# Side-chain substitutions at a nanobody interface with SoxS

The target is the regulatory protein SoxS from Alphaproteobacteria, represented by this sequence: MLRAFFFMAATAFPVSALADTRLLMAEEDGCYWCAKWDAEISHIYPKTAEGRTAPLERFDLRGPQPDYQFSKRVAFTPTFLLIENGKEVGRIEGYPGEDFFWPLLGELFSRAGISLDQGS

The starting binder is a nanobody (VHH) with this sequence: EVQLVESGGGLVQPGRSLTLSCAASGFVDSIEVMGWYRQAPGKQRELVAAITRRSTYYADSVKGRFTISRDNAKNSIYLQMNSLRPEDTALYYCAAWSSIRNRIYWGQGTQVTVSS

Structure prediction before any mutation:
Amino acid sequence: MLRAFFFMAATAFPVSALADTRLLMAEEDGCYWCAKWDAEISHIYPKTAEGRTAPLERFDLRGPQPDYQFSKRVAFTPTFLLIENGKEVGRIEGYPGEDFFWPLLGELFSRAGISLDQGS
Amino acid sequence: EVQLVESGGGLVQPGRSLTLSCAASGFVDSIEVMGWYRQAPGKQRELVAAITRRSTYYADSVKGRFTISRDNAKNSIYLQMNSLRPEDTALYYCAAWSSIRNRIYWGQGTQVTVSS
């Protein structure tokens, strides 16, 4: 009498656990430096390694806030927030022009340990 | 306010090296990024290299030849320029961005001339 149950241990690969990385931009109507970022960066951003790694998500500072875990209140526009798995891992408060924007954004990725171009 | 003073420019032969220095003074605690720009005659000013607290950036035209570095104790940045070419001839400017002021501060520039 008896059934021996052989359980095959299915090796559960941790698939689909890709980091959800986003770049949030807090903006508002009449924001001069928001408009300058839009003119200089917005059209190229999705074509860059940075933009592929952390797609842009905009929100109006005066409207509904996205449900992310921020390190502190978002009080300035533009504010750029690097989000990993729903949590802020760094921010840039202000826009220094396109030349300095990229080095600052690169520092956020580096400090968070996020590799660019994660789909390669 | 922030003041930037460049030094180290001069006349050098092609293939030689030169080191630029930029000392920052004043309200330096708000500076998030510093860098070197250059402007050749008849050209627009272009970013050459930038340095943040933890990262560096280089224009493609200088990558591998130029190295930016920082001395936090002296509030200074440096540009080591190796394998200089006539195309590197320009007025070199130090720049710093203050996030609190959302403003770029500029030095007066230092001339680099690469000629035989």
């Amino acid at each position: 009498m008896l059934r021996a149950f052989f359980f095959m241990a299915a090796t559960a690969f941790p698939v689909s656990a890709l980091a959800d990385t986003r770049l949030l931009m807090a903006e508002e109507d009449g924001c001069y430096w928001c408009a300058k970022w839009d003119a200089e960066i917005s059209h190229i951003y999705p074509k860059t390694a940075e933009g592929r790694t952390a797609p842009l998500e905009r929100f109006d500072l005066r409207g509904p806030q996205p449900d992310y875990q921020f390190s502190k209140r978002v009080a300035f526009t533009p504010t750029f927030l690097l989000i990993e798995n729903g949590k802020e891992v760094g921010r840039i408060e202000g826009y220094p022009g396109e030349d300095f924007f990229w080095p600052l954004l690169g520092e956020l990725f580096s400090r968070a340990g996020i590799s660019l171009d994660q789909g390669s | 306010e922030v003041q930037l003073v460049e030094s180290g420019g001069g006349l050098v032969q092609p293939g030689r090296s030169l080191t630029l220095s930029c000392a920052a003074s004043g309200f330096v605690d708000s500076i998030e990024v510093m860098g070197w720009y250059r402007q050749a005659p008849g050209k627009q000013r272009e970013l050459v290299a930038a340095i943040t607290r933890r990262s560096t950036y280089y224009a493609d035209s200088v990558k591998g030849r130029f190295t930016i570095s920082r001395d936090n104790a002296k509030n200074s940045i440096y540009l080591q320029m190796n394998s200089l070419r006539p195309e590197d001839t320009a007025l070199y400017y130090c720049a710093a961005w203050s996030s609190i002021r959302n403003r770029i501060y500029w030095g007066q520039g230092t001339q680099v001339t690469v000629s035989s």

The site comprises a helical surface of the target, including D99, F100, P103, L104, E107 and R111, together with nearby strand and loop residues. In the starting design, binder V33, Y37, L47, A50, A95 and W97 gather around target F100. CDR2 lies against target P103 and E107, while CDR3 reaches target W33 and the loop from G94 to P96.

All structures and binding outcomes described here are computational estimates, not measurements. Residues are numbered sequentially along each chain, without an antibody numbering scheme. Each variant is made from, and compared with, the best design so far, called the reference.

## V33->I/N102->R

The variant V33->I/N102->R is expected to be a much weaker binder than the starting design. Originally, binder V33 rests against target F100 and L104, and binder N102 against target W33. Both mutations add bulk, which could crowd the interface, but the variant cannot be placed reliably and the cause remains open.

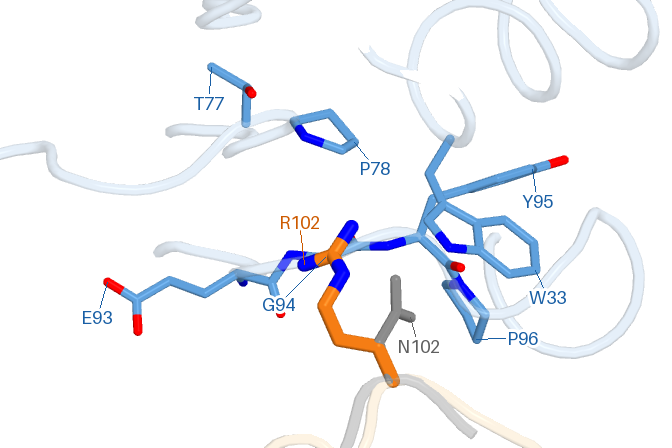
N102->R with the variant overlaid on the earlier pose, showing the old side chain in gray, the new in orange and target residues, including W33, E93 and Y95, in blue. The close-ups each come from a single predicted structure, whose polar contacts are dashed; the text follows the consensus of the predictions, so the two can differ.

## N102->R/I104->V

Combining N102->R with I104->V in CDR3 is predicted to weaken binding. The arginine exchanges the asparagine's contact with target W33 for contacts with target F76, E93 and G94. Binder residue 104 only grazes target P96 and F100, whether isoleucine or valine. Bringing a positive charge near a glutamate therefore seems insufficient to improve this pair.

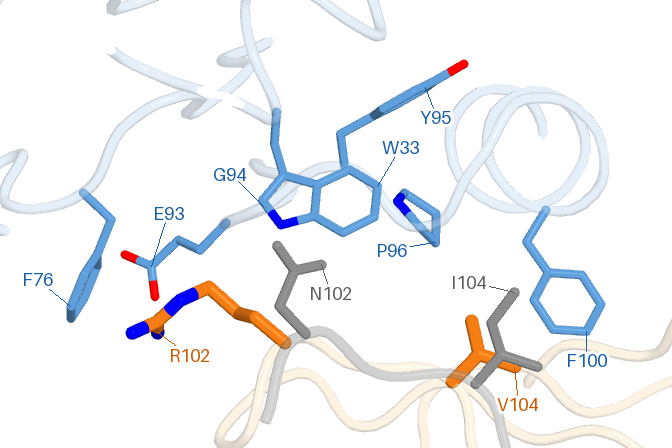
N102->R/I104->V beside target W33, F76, E93, P96 and F100.

## R54->S

The single mutation R54->S is predicted to strengthen binding. Binder R54 in CDR2 lies against target E107 and R111, placing two positive charges close together. The small, neutral serine only brushes target E107, S110 and R111. Relief of charge repulsion plausibly outweighs the lost packing, and this variant becomes the reference.

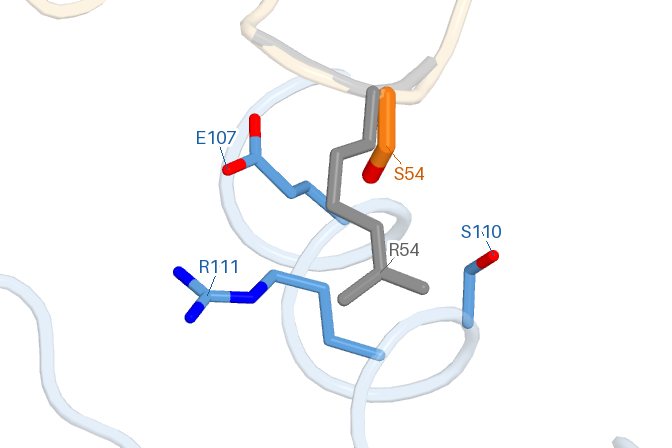
R54->S with target E107, S110 and R111.

## E32->L/I104->W

With E32->L/I104->W, predicted binding is far weaker. Both original binder residues are peripheral: E32 in CDR1 skims target L104, and I104 skims target P96 and F100. The variant removes a charge and adds a large ring, but it yields no dependable pose, and these faint contacts do not explain the loss.

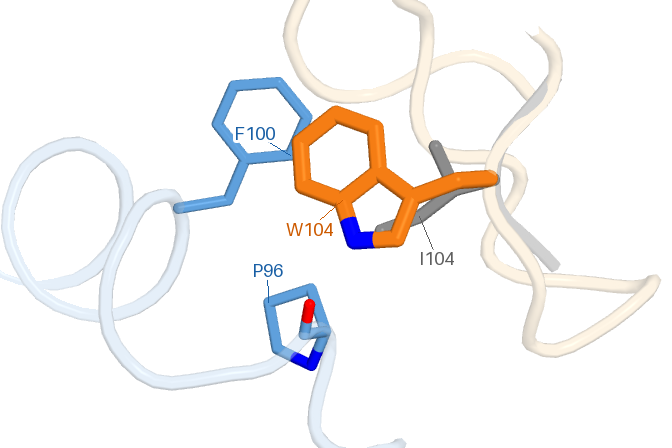
I104->W, with the variant superimposed on the earlier pose, near target P96 and F100.

## V33->W/Y57->P

V33->W/Y57->P is predicted to be severely damaging. In the reference, binder V33 in CDR1 fits against target F100 and L104, and binder Y57 in CDR2 covers target P103. No convincing complex emerges for the variant. Tryptophan may be too large for the valine's space, and proline may distort the CDR2 backbone.

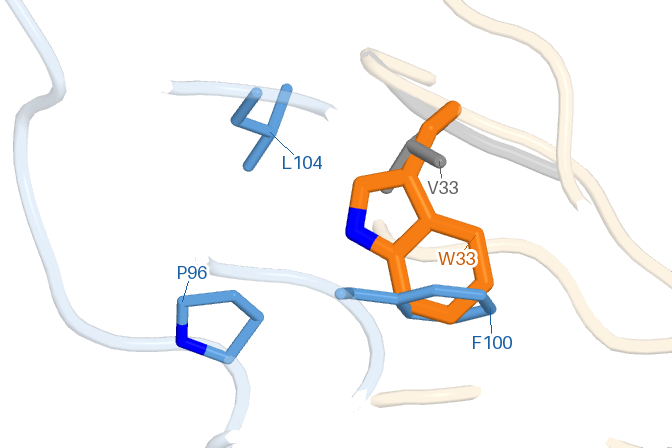
V33->W, with the variant placed on the earlier pose, beside target P96, F100 and L104.

## S54->T/Y57->N

The pair S54->T/Y57->N is predicted to be tolerated, with binding essentially unchanged. Threonine keeps the serine's marginal contact with target E107, S110 and R111, and asparagine still meets target P103. An aromatic ring thus appears dispensable at binder position 57. The reference is retained.

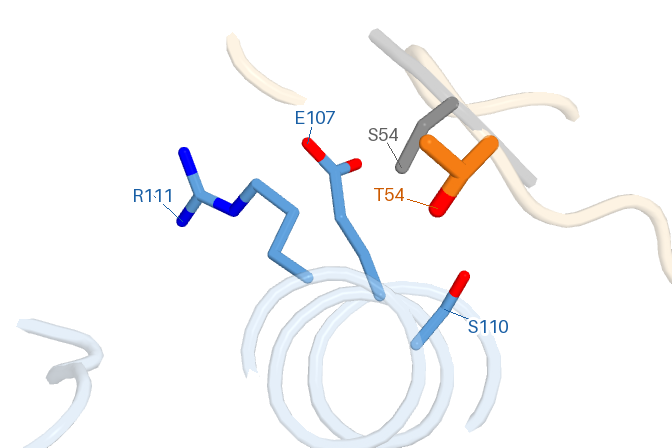
S54->T alongside target E107, S110 and R111.

## A50->F/R53->Y

The CDR2 variant A50->F/R53->Y underperforms by a wide margin in silico. In the reference, binder A50 sits against target F100 and P103. Binder R53, although near the positive target R111, forms a salt bridge and a backbone hydrogen bond with target E107. The variant's placement is uncertain, but crowding by phenylalanine and loss of the salt bridge are both plausible causes.

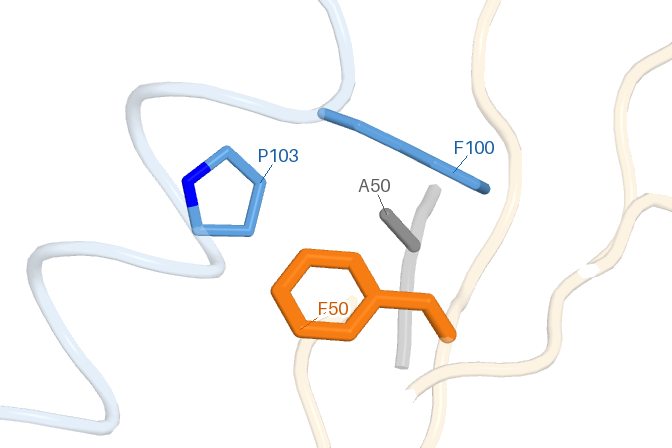
A50->F with target F100 and P103.

## W97->S

On its own, W97->S is predicted to weaken binding greatly. This CDR3 tryptophan spans target G94, Y95, P96, F100 and L104, covering both loop and helix. Serine offers nothing comparable to that broad nonpolar face, which probably explains why the variant has no well-defined position on the target.

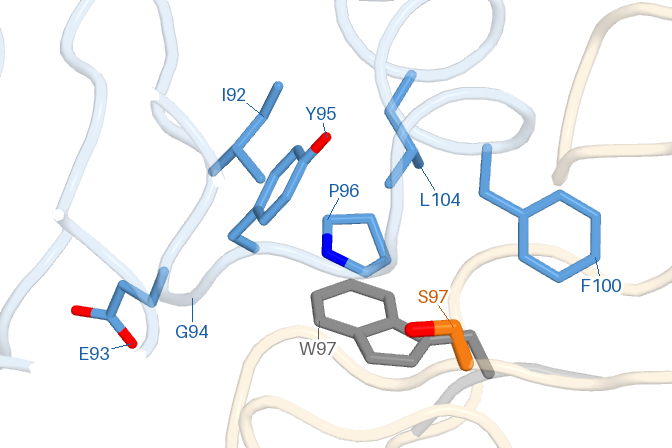
W97->S with target residues I92 to P96, F100 and L104.

## G35->A/R53->E

Predicted binding is much weaker for G35->A/R53->E. The added methyl group at binder position 35 in CDR1 presses on target F100, which glycine scarcely reaches. Glutamate loses the arginine's bonds to target E107 and finds no stable partner. Binder A50 also parts from target F100 and P103, and binder T52 from P103. Crowding at the centre, repulsion between glutamates, or both could lift CDR2 away.

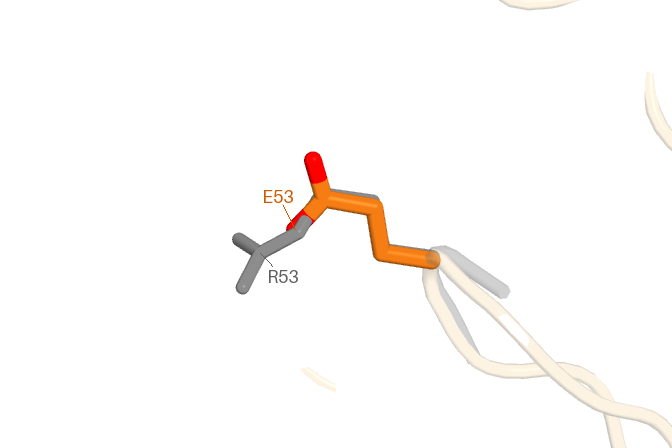
R53->E, with the old binder overlaid on the new pose and no target residue near enough to draw.

## R53->S/N102->R

R53->S/N102->R is expected to be a weaker binder. Serine hydrogen-bonds to target E107 but cannot keep the salt bridge. Binder R102 reaches target F76, E93 and G94, whereas N102 in this reference only lightly touches target W33, G94 and Y95. Binder S54 gains a hydrogen bond to target E107, yet binder T52 and S55 lose packing against target L104 and E107, respectively. The new contacts apparently do not compensate.

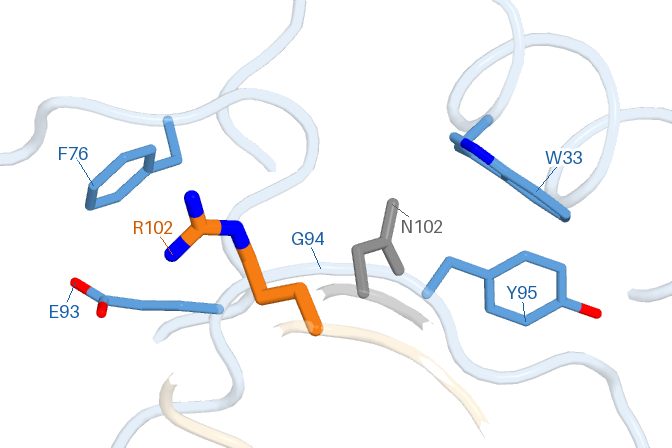
N102->R among target W33, F76, E93, G94 and Y95.

## S55->L/Y57->N

Together, S55->L and Y57->N are predicted to be advantageous. Binder S55 contacts only target E107, while leucine extends along the helix over G106, E107 and S110. Binder N57 maintains contact with target P103, and binder N102 gains a hydrogen bond to the backbone of target Y95. Since Y57->N also occurs in the earlier neutral pair, added surface burial by leucine is the likelier explanation, although it is not tested alone. Both mutations enter the reference.

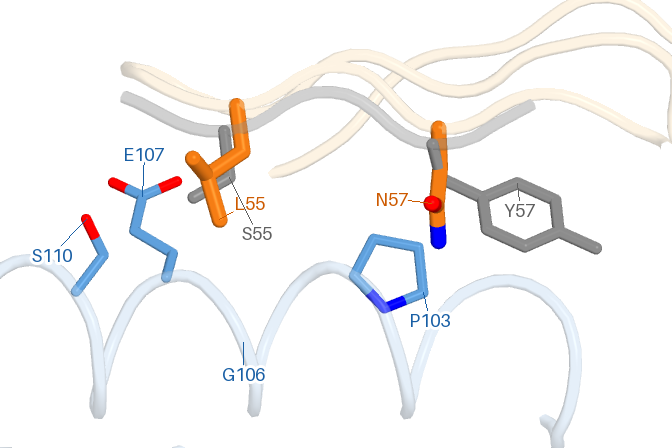
S55->L/Y57->N with target P103, G106, E107 and S110.

## W97->R/N102->G

The mutations W97->R/N102->G are predicted to be highly damaging. They remove the tryptophan that covers target P96, F100 and L104, along with the asparagine that touches target W33 and bonds to the target Y95 backbone. No trustworthy pose results. As with serine, the outcome suggests that a flexible, charged arginine cannot replace the aromatic ring, though the glycine may contribute.

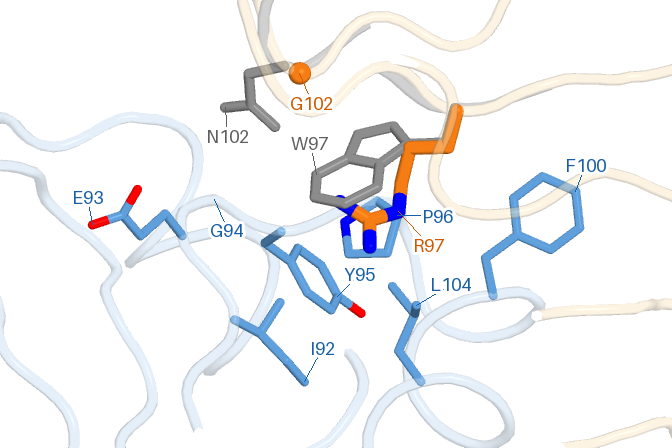
W97->R/N102->G, with the variant overlaid on the earlier pose, near target Y95, P96, F100 and L104.

## S98->A/I100->G

The CDR3 variant S98->A/I100->G outperforms the reference in silico. Neither original residue has a persistent target contact, nor does the new alanine. Binder G100, however, forms a backbone-to-backbone hydrogen bond with target E93. Binder W97 trades contact with target Y95 for E93, and binder N102 gains target F76. Glycine's conformational freedom may let the loop settle against the target strand, although the two effects are not separated. Both mutations are carried forward.

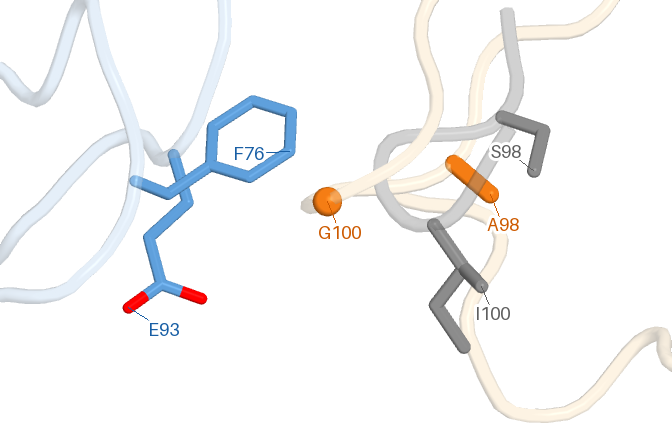
S98->A/I100->G with target F76 and E93.

## T52->I/G100->D

T52->I/G100->D is predicted to weaken binding sharply. Isoleucine preserves the threonine's packing against target P103, L104 and E107 but lacks the hydroxyl that bonds to E107. Aspartate loses the backbone bond to target E93, whose charge may repel it. Binder S54 also loses its hydrogen bonds to target E107, and binder L55 leaves target G106. A regained salt bridge from binder R53 and added packing by binder L47 and N57 seem not to offset these losses.

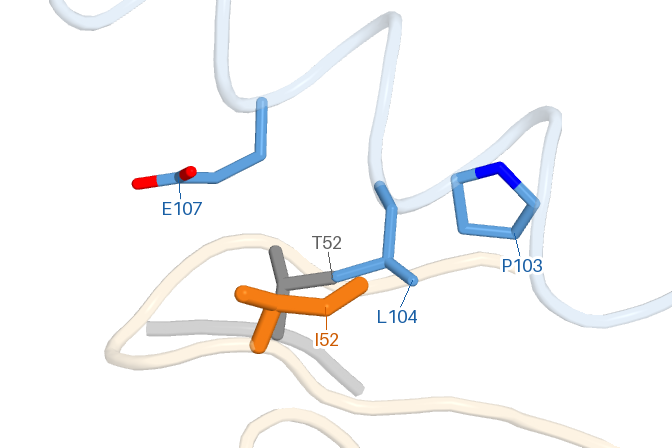
T52->I beside target P103, L104 and E107.

## A95->V/N102->R

A much weaker binder is expected from A95->V/N102->R. In the reference, binder A95 in CDR3 abuts target F100, and binder N102 touches target W33 and F76. Neither replacement holds a steady contact, the nanobody shifts, and binder L55 loses target S110. The branched valine may not fit beside target F100, but arginine at binder position 102 also accompanies earlier losses.

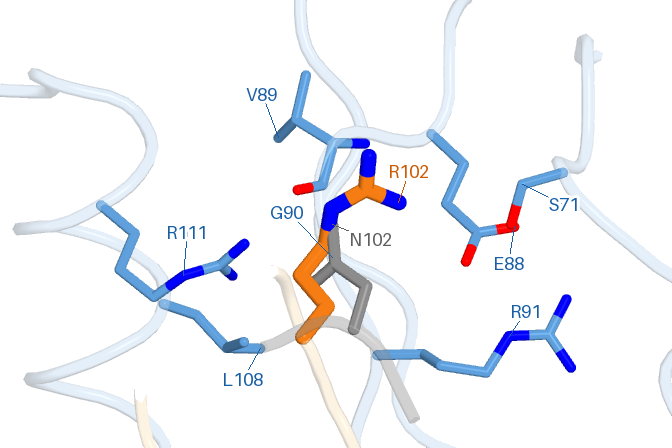
N102->R, with the old binder superimposed on the new pose, near target residues including E88, V89, G90 and R91.

## V33->Y

With V33->Y alone, predicted binding is far weaker. Tyrosine keeps the valine's contacts with target F100 and L104 and adds P103, but the binder moves. In its framework, Y37 loses a hydrogen bond to target D99, and L47 loses packing against the same residue. The larger ring probably displaces the nanobody, consistent with the earlier variants carrying isoleucine or tryptophan here.

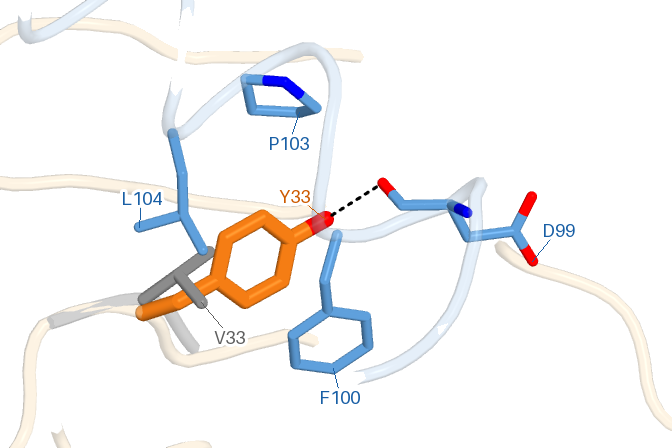
V33->Y with target D99, F100, P103 and L104.

## G35->S/L55->F

In silico, G35->S/L55->F underperforms the reference substantially. Serine presses against target F100, while phenylalanine retains target G106 and E107 but misses S110. Binder Y37, A50 and T52 lose packing against target D99, F100 and E107, respectively. The binder A50 contact also disappears in the G35->A variant, suggesting that a side chain here intrudes, although neither mutation is isolated.

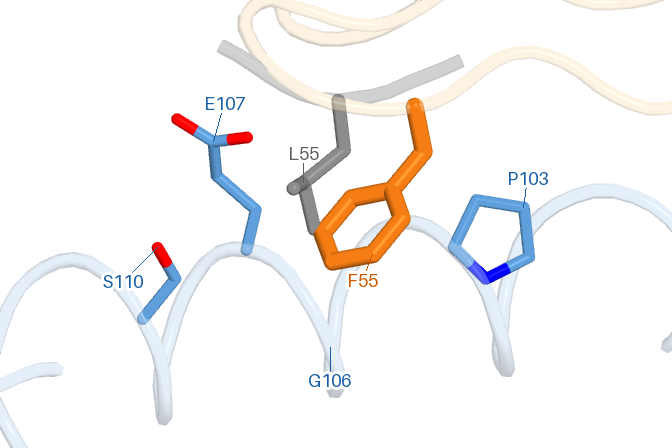
L55->F alongside target P103, G106, E107 and S110.

## The resulting design and the preferences of the site

The best design carries R54->S/S55->L/Y57->N/S98->A/I100->G and is expected to be a much stronger binder than the starting nanobody, with a confidently modelled interface.

Its sequence is: EVQLVESGGGLVQPGRSLTLSCAASGFVDSIEVMGWYRQAPGKQRELVAAITRSLTNYADSVKGRFTISRDNAKNSIYLQMNSLRPEDTALYYCAAWASGRNRIYWGQGTQVTVSS

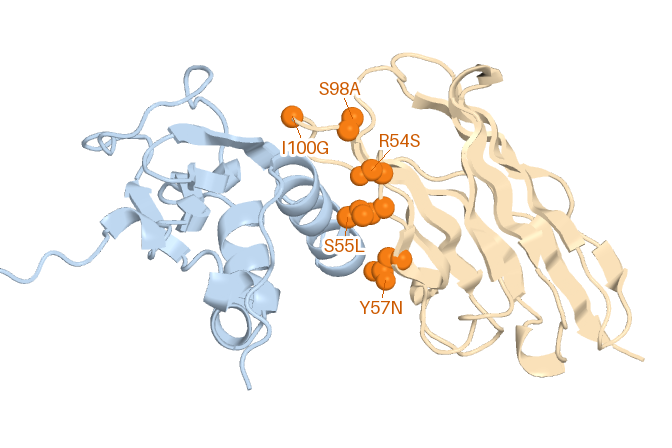
The whole final complex, with the target in pale blue, the binder in pale orange and the side chains that differ from the start as orange spheres.

The predictions favor a closely fitted nonpolar pocket around target F100. Binder W97 supplies the broad aromatic surface, while V33, G35, A50 and A95 are best kept small. Every variant enlarging one of these four fares much worse, although only position 33 is tested alone. Beside the pocket, binder Y37 and L47 hold target D99.

Along the helix, the favored binder has small hydroxyl residues, T52 and S54, that hydrogen-bond to target E107, and a leucine at 55 that reaches target G106 and S110. Binder position 57 needs no ring. Arginine is disfavored at binder position 54, near target R111, yet binder R53 is best retained: all its replacements occur in pairs with weaker predicted binding, even though its salt bridge is absent from the final model.

In CDR3, the predictions favor A98 with G100, whose backbone meets target E93, and asparagine at 102 against target W33 and F76. They argue against replacing binder W97 and, less directly because the mutations are paired, against aspartate at 100 or arginine at 102.